The target is a polymerase beta nucleotidyltransferase domain-containing protein from unclassified Candidatus Micrarchaeota, possibly a single domain of it.

Target sequence: MAVKQGKELRALAAKIVPILQAVGVRRAGLFGSYARGDARTDSDVDVLILPPKGFDLLDLGGLVIQLRSVLKKEVDVVTYGSLDSRIKERVLSQEVRII

The starting design is an antibody Fv with a heavy chain (HC) and a light chain (LC): VH: EVQLVQSGAEVKKPGASVKVSCKASGFTFLLLFMHWVRQRPGQGLEWIGWIFPLNGKKMFDPKFQGKARITVDASISTAYLELSRLRSDDTAVYYCSRGALDYWGQGTLVTVSS VL: AVVMTQTPLSLPVTLGQPASISCKSSQSLVTEFGQNSLNWFQQRPGQSPKRLIYLASDRDSGVPDRFSGSGSGTDFTLKISRVEAEDLGVYYCWQVLDLRITFGQGTKLEIK

In silico complex, binder last:
């Protein structure tokens, strides 16, 4: 991976990780274009989380709003348990763990 | 300790407006939805809407769109509900609640009578 | 809008006996995460609502294990295995699809 792309991923993770930890997420990663190293400045940020016990749609909705506000980018948050079985192996193989 | 403390009871005439406050403490105010919920005498719960204080994003039940206004003052961790053009059937207890509706204010009775 | 329908609206019971409340939604409440986004409140007379059950079957902190939730998709049930006097009040199901909340009409639990 190019050094520039590694710096972008680490900078992104530095903003994301504290937010995830504050809501009780203890396992997370990036996937999609930022994990592959082909992200553009307008690329979505794809975040994969293991939600804590009791985490519901309102918690997820609040997390998404917070991430979008802080990153000033479109953010999608997906749980490990919600990955479609047909794409799960591919997504997990490209995942870059951040927590 | 999480607390949501609401302003006191209001008596209004039809056509007036009312503004109810909800002061929050014990959690990070900017990072949780603040909801408003109405309960008319002897009736069930009606969700009015929410605001996300960090960026001011709002959502309303269509029934209250244009009737209700939800705002926050983050400097004092307070959410507000303003209802306009009050009618007698707006007489209700108005509750604030946070996040996934796990903590509730004590409720504010608004009475609209001529 | 998602319509939540509770039955019965009034449920007279005898102390020590079970109670069961049905909640049906007009749309599936299964999220893209495979969870059922269905919740239950208890509102005792003169009090603010209190969350009992979230994600269809998970009890909130401090909720006795005589309360259980079940169901999936559009059909959900709250059960009380042995009704106690403190269970008097109104029970509401509610949902949060698209971050829009709707409540059932409520079921009044009345102790004879």
């Amino acid at each position: 991976m190019a050094v520039k792309q590694g710096k972008e991923l680490r900078a992104l993770a530095a903003k994301i990780v504290p937010i995830l930890q504050a809501v009780g997420v203890r396992r997370a990663g990036l996937f999609g274009s930022y994990a592959r190293g082909d992200a553009r400045t307008d690329s979505d940020v794809d975040v994969l989380i293991l939600p804590p016990k009791g985490f519901d749609l309102l918690d997820l909705g609040g997390l998404v709003i917070q991430l979008r506000s802080v990153l000033k980018k479109e953010v999608d948050v997906v749980t490990y348990g919600s990955l479609d079985s047909r794409i799960k192996e591919r997504v997990l193989s490209q995942e870059v763990r951040i927590i | 300790e999480v607390q949501l403390v609401q302003s006191g009871a209001e008596v209004k005439k039809p056509g007036a407006s009312v503004k109810v406050s909800c002061k929050a403490s014990g959690f990070t105010f900017l990072l949780l939805f603040m909801h408003w919920v109405r309960q008319r005498p002897g009736q069930g719960l009606e969700w009015i809407g929410w605001i996300f204080p960090l960026n001011g994003k709002k959502m309303f039940d269509p029934k209250f769109q244009g009737k209700a206004r939800i705002t926050v003052d983050a400097s004092i961790s307070t959410a507000y509900l303003e209802l306009s053009r009050l009618r007698s059937d707006d007489t209700a207890v108005y509750y604030c609640s946070r996040g996934a509706l796990d903590y509730w204010g004590q409720g504010t009775l608004v009475t609209v009578s001529s | 809008a998602v319509v939540m329908t509770q039955t019965p609206l009034s449920l007279p019971v005898t102390l020590g006996q079970p109670a069961s409340i049905s909640c049906k939604s007009s749309q599936s409440l299964v999220t893209e995460f495979g969870q059922n986004s269905l919740n239950w409140f208890q509102q005792r007379p003169g009090q603010s609502p209190k969350r009992l059950i979230y994600l269809a079957s998970d009890r909130d902190s401090g909720v006795p294990d005589r309360f259980s939730g079940s169901g999936s998709g559009t059909d959900f049930t709250l059960k009380i295995s042995r009704v106690e006097a403190e269970d008097l009040g109104v029970y509401y199901c509610w949902q949060v699809l698209d971050l829009r909340i709707t409540f059932g009409q409520g079921t009044k639990l009345e102790i004879k």

Numbering is sequential along each chain, and residues without HC or LC belong to the target. All structures and binding effects here are computed, not measured.

The Fv sits on a helical stretch from Leu57 to Ser69. HC Phe33 covers Leu58, Gly61, Gly62 and Ile65, with HC Phe52 alongside, while HC Leu31 and HC Leu54 meet Gln66. The LC gathers around Leu57, Leu58 and Leu60 and reaches the preceding Gly54–Asp56 loop. Each variant is compared with the template, the best design up to that point.

What does LC Val96Ala do in CDR-L3? Computed binding holds steady, and the template stays. Valine touches Leu57 and Leu58, alanine only Leu58. LC Phe33 also loses Thr79, but HC Phe52 gains Gln66 and LC Tyr54 hydrogen-bonds to the Gly54 backbone, perhaps compensating.

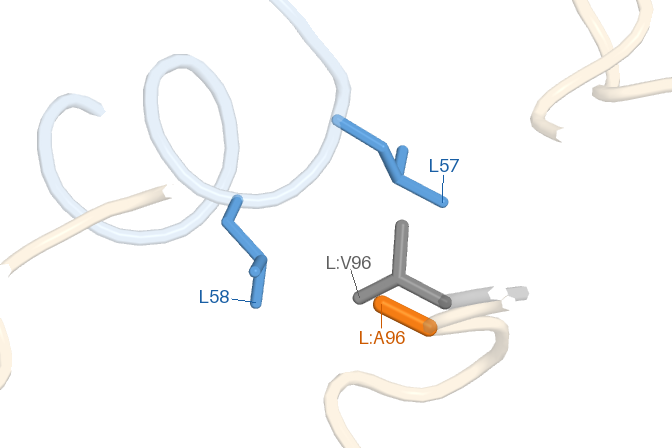
LC Val96Ala near Leu57 and Leu58, with the old side chain gray, the new one orange and target residues blue. Each close-up shows one of several predicted models, with close polar atoms joined by dashes; some don't hold up in repeat predictions, and the text doesn't count them.

How does HC Lys57Glu fare in CDR-H2? It outperforms in silico and becomes the template. Lysine only grazes Ile65, whereas glutamate rests against it. The charge reversal may matter too, although no charged partner appears among the contacts.

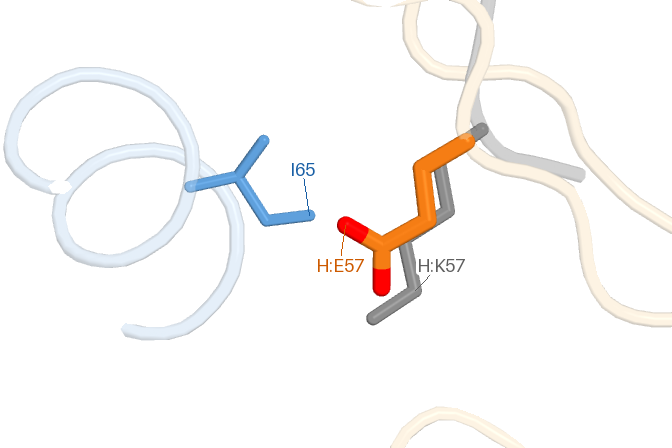
HC Lys57Glu beside Ile65.

What comes of LC Ala56Val in CDR-L2? The prediction is essentially unchanged, so alanine stays. Neither side chain makes lasting contact with the target, which probably leaves the extra bulk nothing to act on.

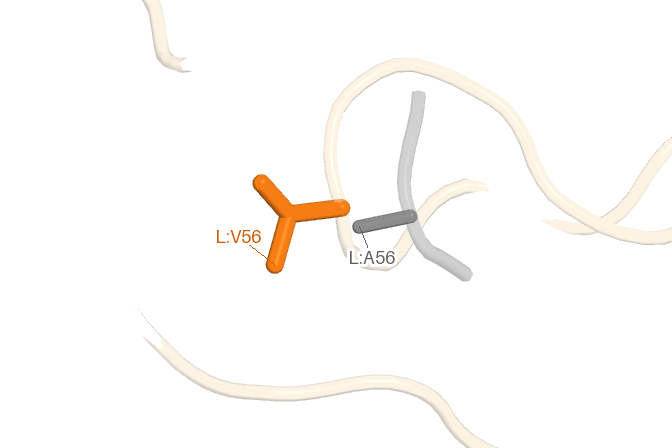
LC Ala56Val, with no target residue close enough to draw.

What happens with HC Phe33Gly in CDR-H1? Computed binding goes down sharply, and the mutation is dropped. The ring lies over Leu58, Gly61, Gly62 and Ile65; without it, no reliable pose emerges. Glycines leave a helix face open, and a broad, flat ring seems well suited to covering it.

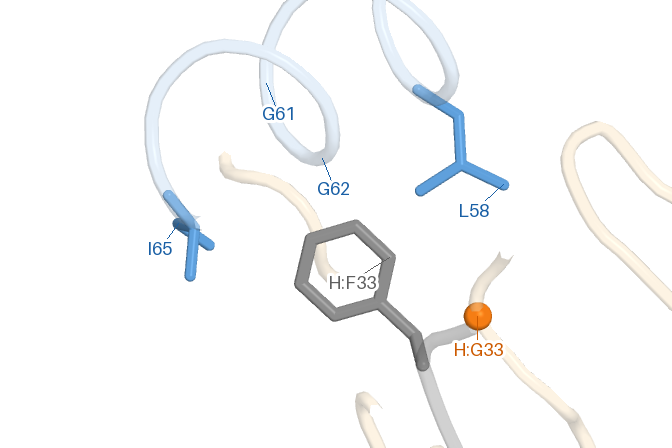
HC Phe33Gly with Leu58, Gly61, Gly62 and Ile65.

And LC Phe33Leu, in CDR-L1? This mutation is computed to be favorable and joins the template. Leucine keeps the contacts with Leu60 and Thr79 while exchanging Phe55 for Asp56. A smaller, branched hydrophobe may settle more easily between loop, helix and strand.

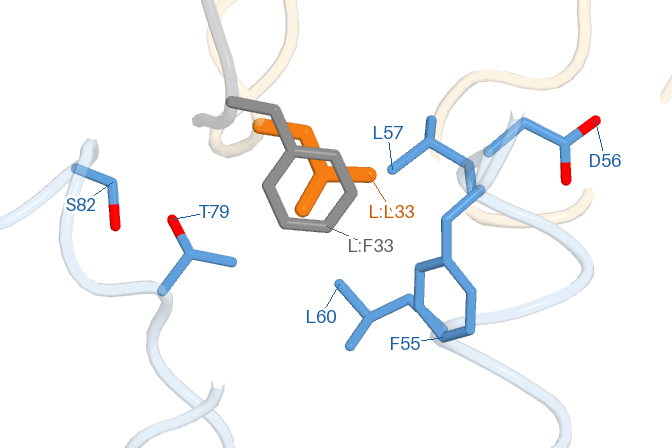
LC Phe33Leu among Phe55, Asp56, Leu57, Leu60, Thr79 and Ser82.

What is the effect of its neighbor, LC Glu32Pro? It is neutral in silico and is not kept. Glutamate leans on Leu60, whereas proline just brushes Leu57, Thr79 and Ser82. Neither the charge nor that packing appears essential.

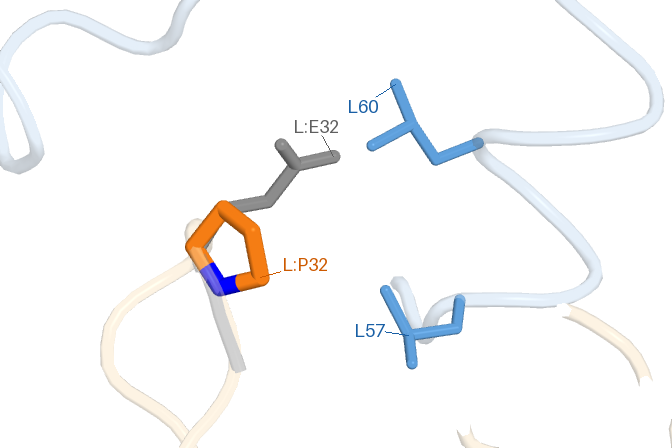
LC Glu32Pro near Leu57 and Leu60.

How does HC Phe33Leu compare? It underperforms badly in silico, so phenylalanine remains. Leucine merely skims Gly62 and Gln66, and the pose shifts. HC Phe52 moves from Gly62 to Gln66, which HC Leu54 loses. HC Leu31 trades packing on Gln66 for a backbone hydrogen bond to it and a contact with Ile19. Hydrophobicity alone seems unable to replace the ring's shape.

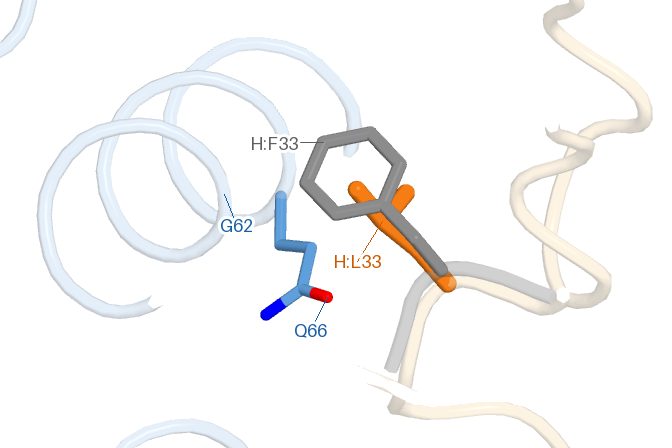
HC Phe33Leu with Gly62 and Gln66, the old binder laid onto the new pose.

Where does HC Glu57Asp lead? Computed binding is about level, and glutamate stays. The shorter acid scarcely reaches Ile65, much like the original lysine. Gaining an acid or losing a positive charge may therefore explain the earlier improvement better than packing does.

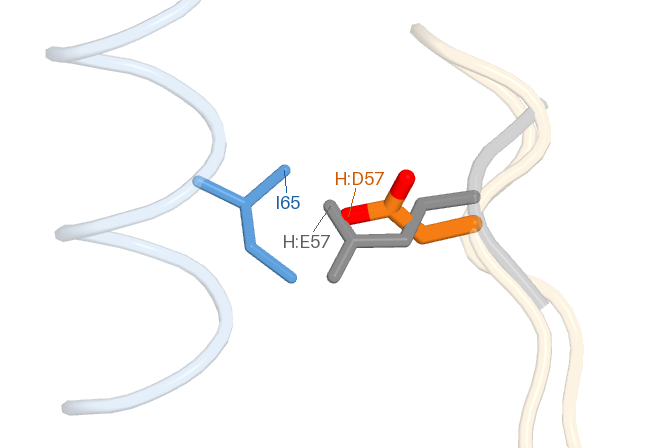
HC Glu57Asp beside Ile65.

What about HC Leu54Glu in CDR-H2? It is computed to be unfavorable and is set aside. Leucine's packing against Gln66 gives way to a hydrogen bond with Ser69, which may not repay the cost of drawing a charge out of water.

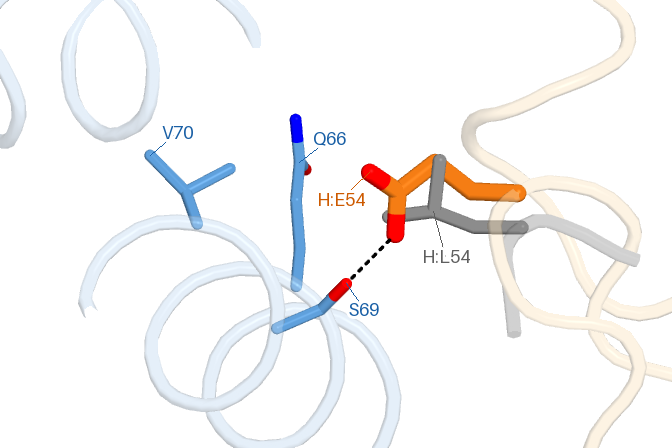
HC Leu54Glu near Gln66, Ser69 and Val70.

And HC Leu54Lys, with the opposite charge? Computed binding goes down, and leucine is retained. Lysine preserves the Gln66 contact and adds Ser69, so lost contacts cannot explain this. With both charges faring worse, the site probably prefers a nonpolar side chain.

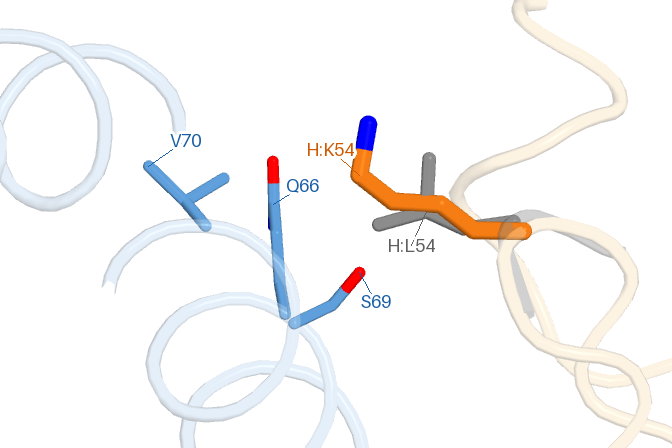
HC Leu54Lys near Gln66, Ser69 and Val70.

What does LC Val96Phe bring? The variant is computed to be strongly unfavorable and is discarded. The ring keeps valine's Leu57 and Leu58 contacts and adds Asp56. Since alanine is tolerated here, crowding is a plausible cause, though the contacts do not show it directly.

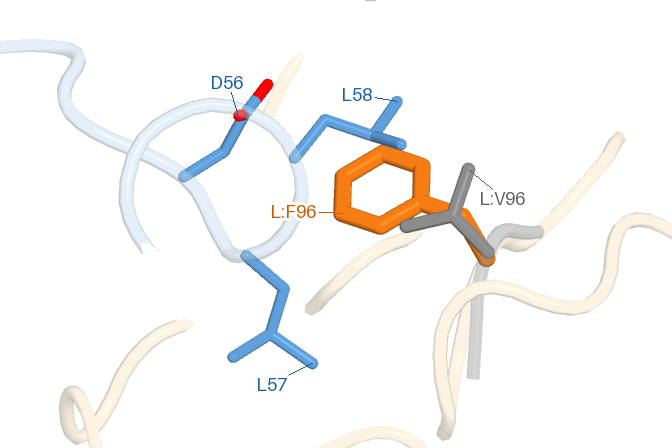
LC Val96Phe with Asp56, Leu57 and Leu58.

How does HC Ala100Lys play out in CDR-H3? Computed binding goes up, making this the template. Alanine touches only Leu58. Lysine lies along Asp56, Leu58 and Asp59, forms a salt bridge with Asp59 and hydrogen-bonds to the Gly54 backbone. Its length and positive tip seem to match this acidic start of the helix.

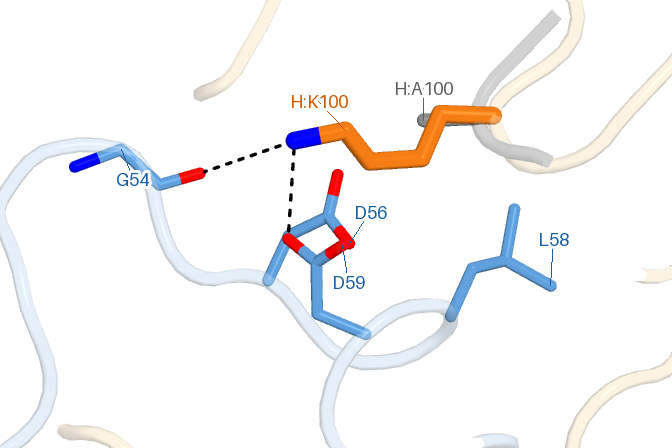
HC Ala100Lys with Gly54, Asp56, Leu58 and Asp59.

What follows from LC Gln35Arg in CDR-L1? Predicted binding barely moves, and glutamine stays. Its hydrogen bond to the Phe55 backbone disappears, and arginine finds no steady partner. HC Lys100 also loses its Gly54 bond and Leu58 contact, and LC Leu33 loses Leu60. Why these losses cost so little is unclear.

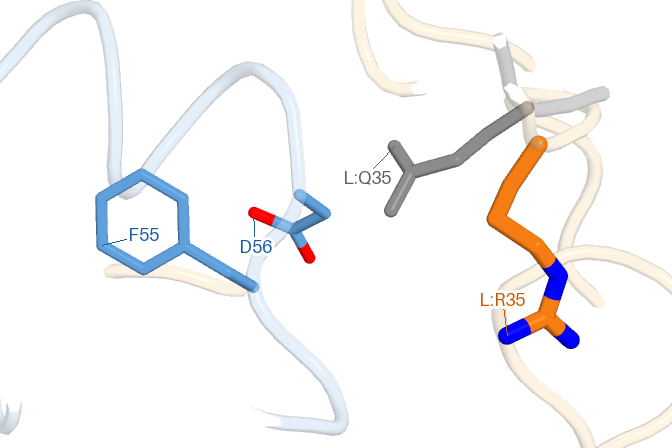
LC Gln35Arg near Phe55 and Asp56.

What does HC Leu31Tyr change in CDR-H1? It ties with the template in silico and is not adopted. Both side chains rest on Gln66, and the ring and hydroxyl find no additional partner.

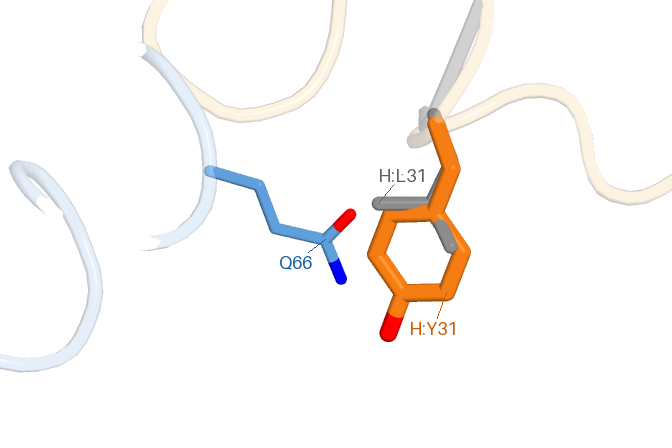
HC Leu31Tyr beside Gln66.

How does LC Val96Ala behave on the current template? It is again computed to be neutral, so valine remains. Alanine gives up Leu57 and keeps Leu58, which LC Trp94 now also touches, possibly making up the difference.

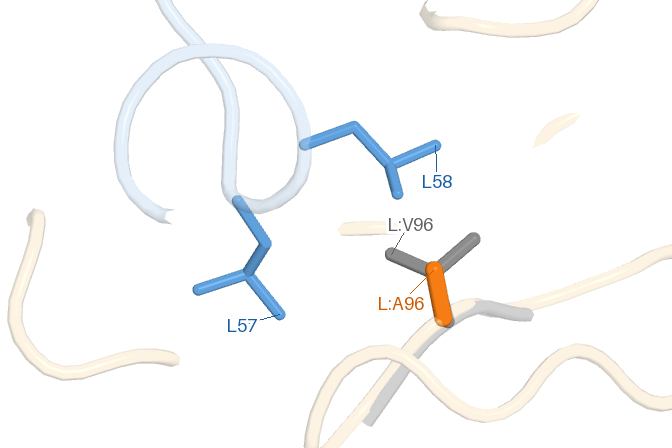
LC Val96Ala with Leu57 and Leu58.

What results from HC Asn55Val in CDR-H2? Computed binding stays much the same, as does the template. Asparagine lightly touches Ile65 and Ser69. Valine packs against Ile65, but HC Trp50 loses that contact, so one may simply replace the other.

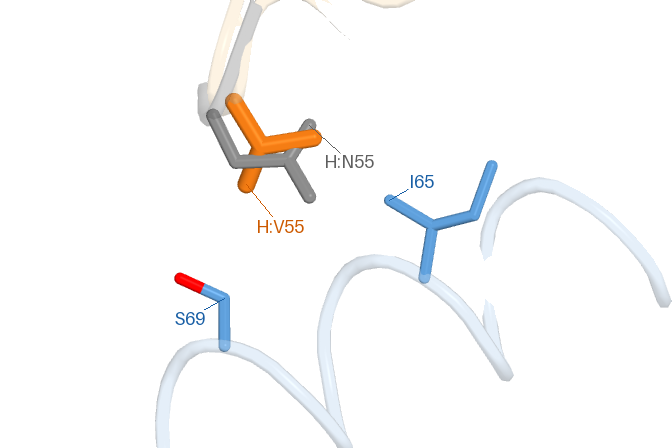
HC Asn55Val near Ile65 and Ser69.

The best design carries HC Lys57Glu + LC Phe33Leu + HC Ala100Lys. It far outperforms the start in silico, with a confidently predicted interface.

Its sequence is: VH: EVQLVQSGAEVKKPGASVKVSCKASGFTFLLLFMHWVRQRPGQGLEWIGWIFPLNGEKMFDPKFQGKARITVDASISTAYLELSRLRSDDTAVYYCSRGKLDYWGQGTLVTVSS VL: AVVMTQTPLSLPVTLGQPASISCKSSQSLVTELGQNSLNWFQQRPGQSPKRLIYLASDRDSGVPDRFSGSGSGTDFTLKISRVEAEDLGVYYCWQVLDLRITFGQGTKLEIK

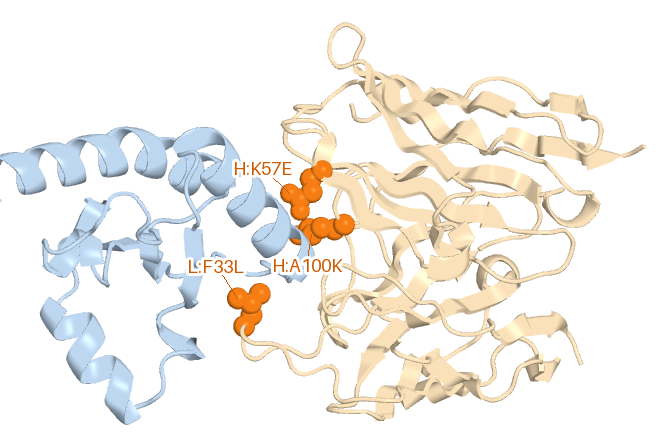
The final complex, with the target pale blue, the binder pale orange and side chains that differ from the start as orange spheres.

What does this target want from a binder? Above all, the predictions favor an aromatic ring at HC position 33, covering Gly61 and Gly62 between Leu58 and Ile65, with HC Trp50 and HC Phe52 packing nearby. They favor lysine at HC position 100 to meet Asp59, and leucine over phenylalanine at LC position 33, by Leu60. HC position 57 does better with an acid than with lysine, HC position 54 with leucine against Gln66, and LC position 96 with a small hydrophobe beside Leu58.

The modelled results argue against shrinking HC Phe33, charging HC Leu54 or replacing LC Val96 with a bulky ring. HC positions 31 and 55 and LC positions 32, 35 and 56 accept the substitutions tried, with no predicted gain.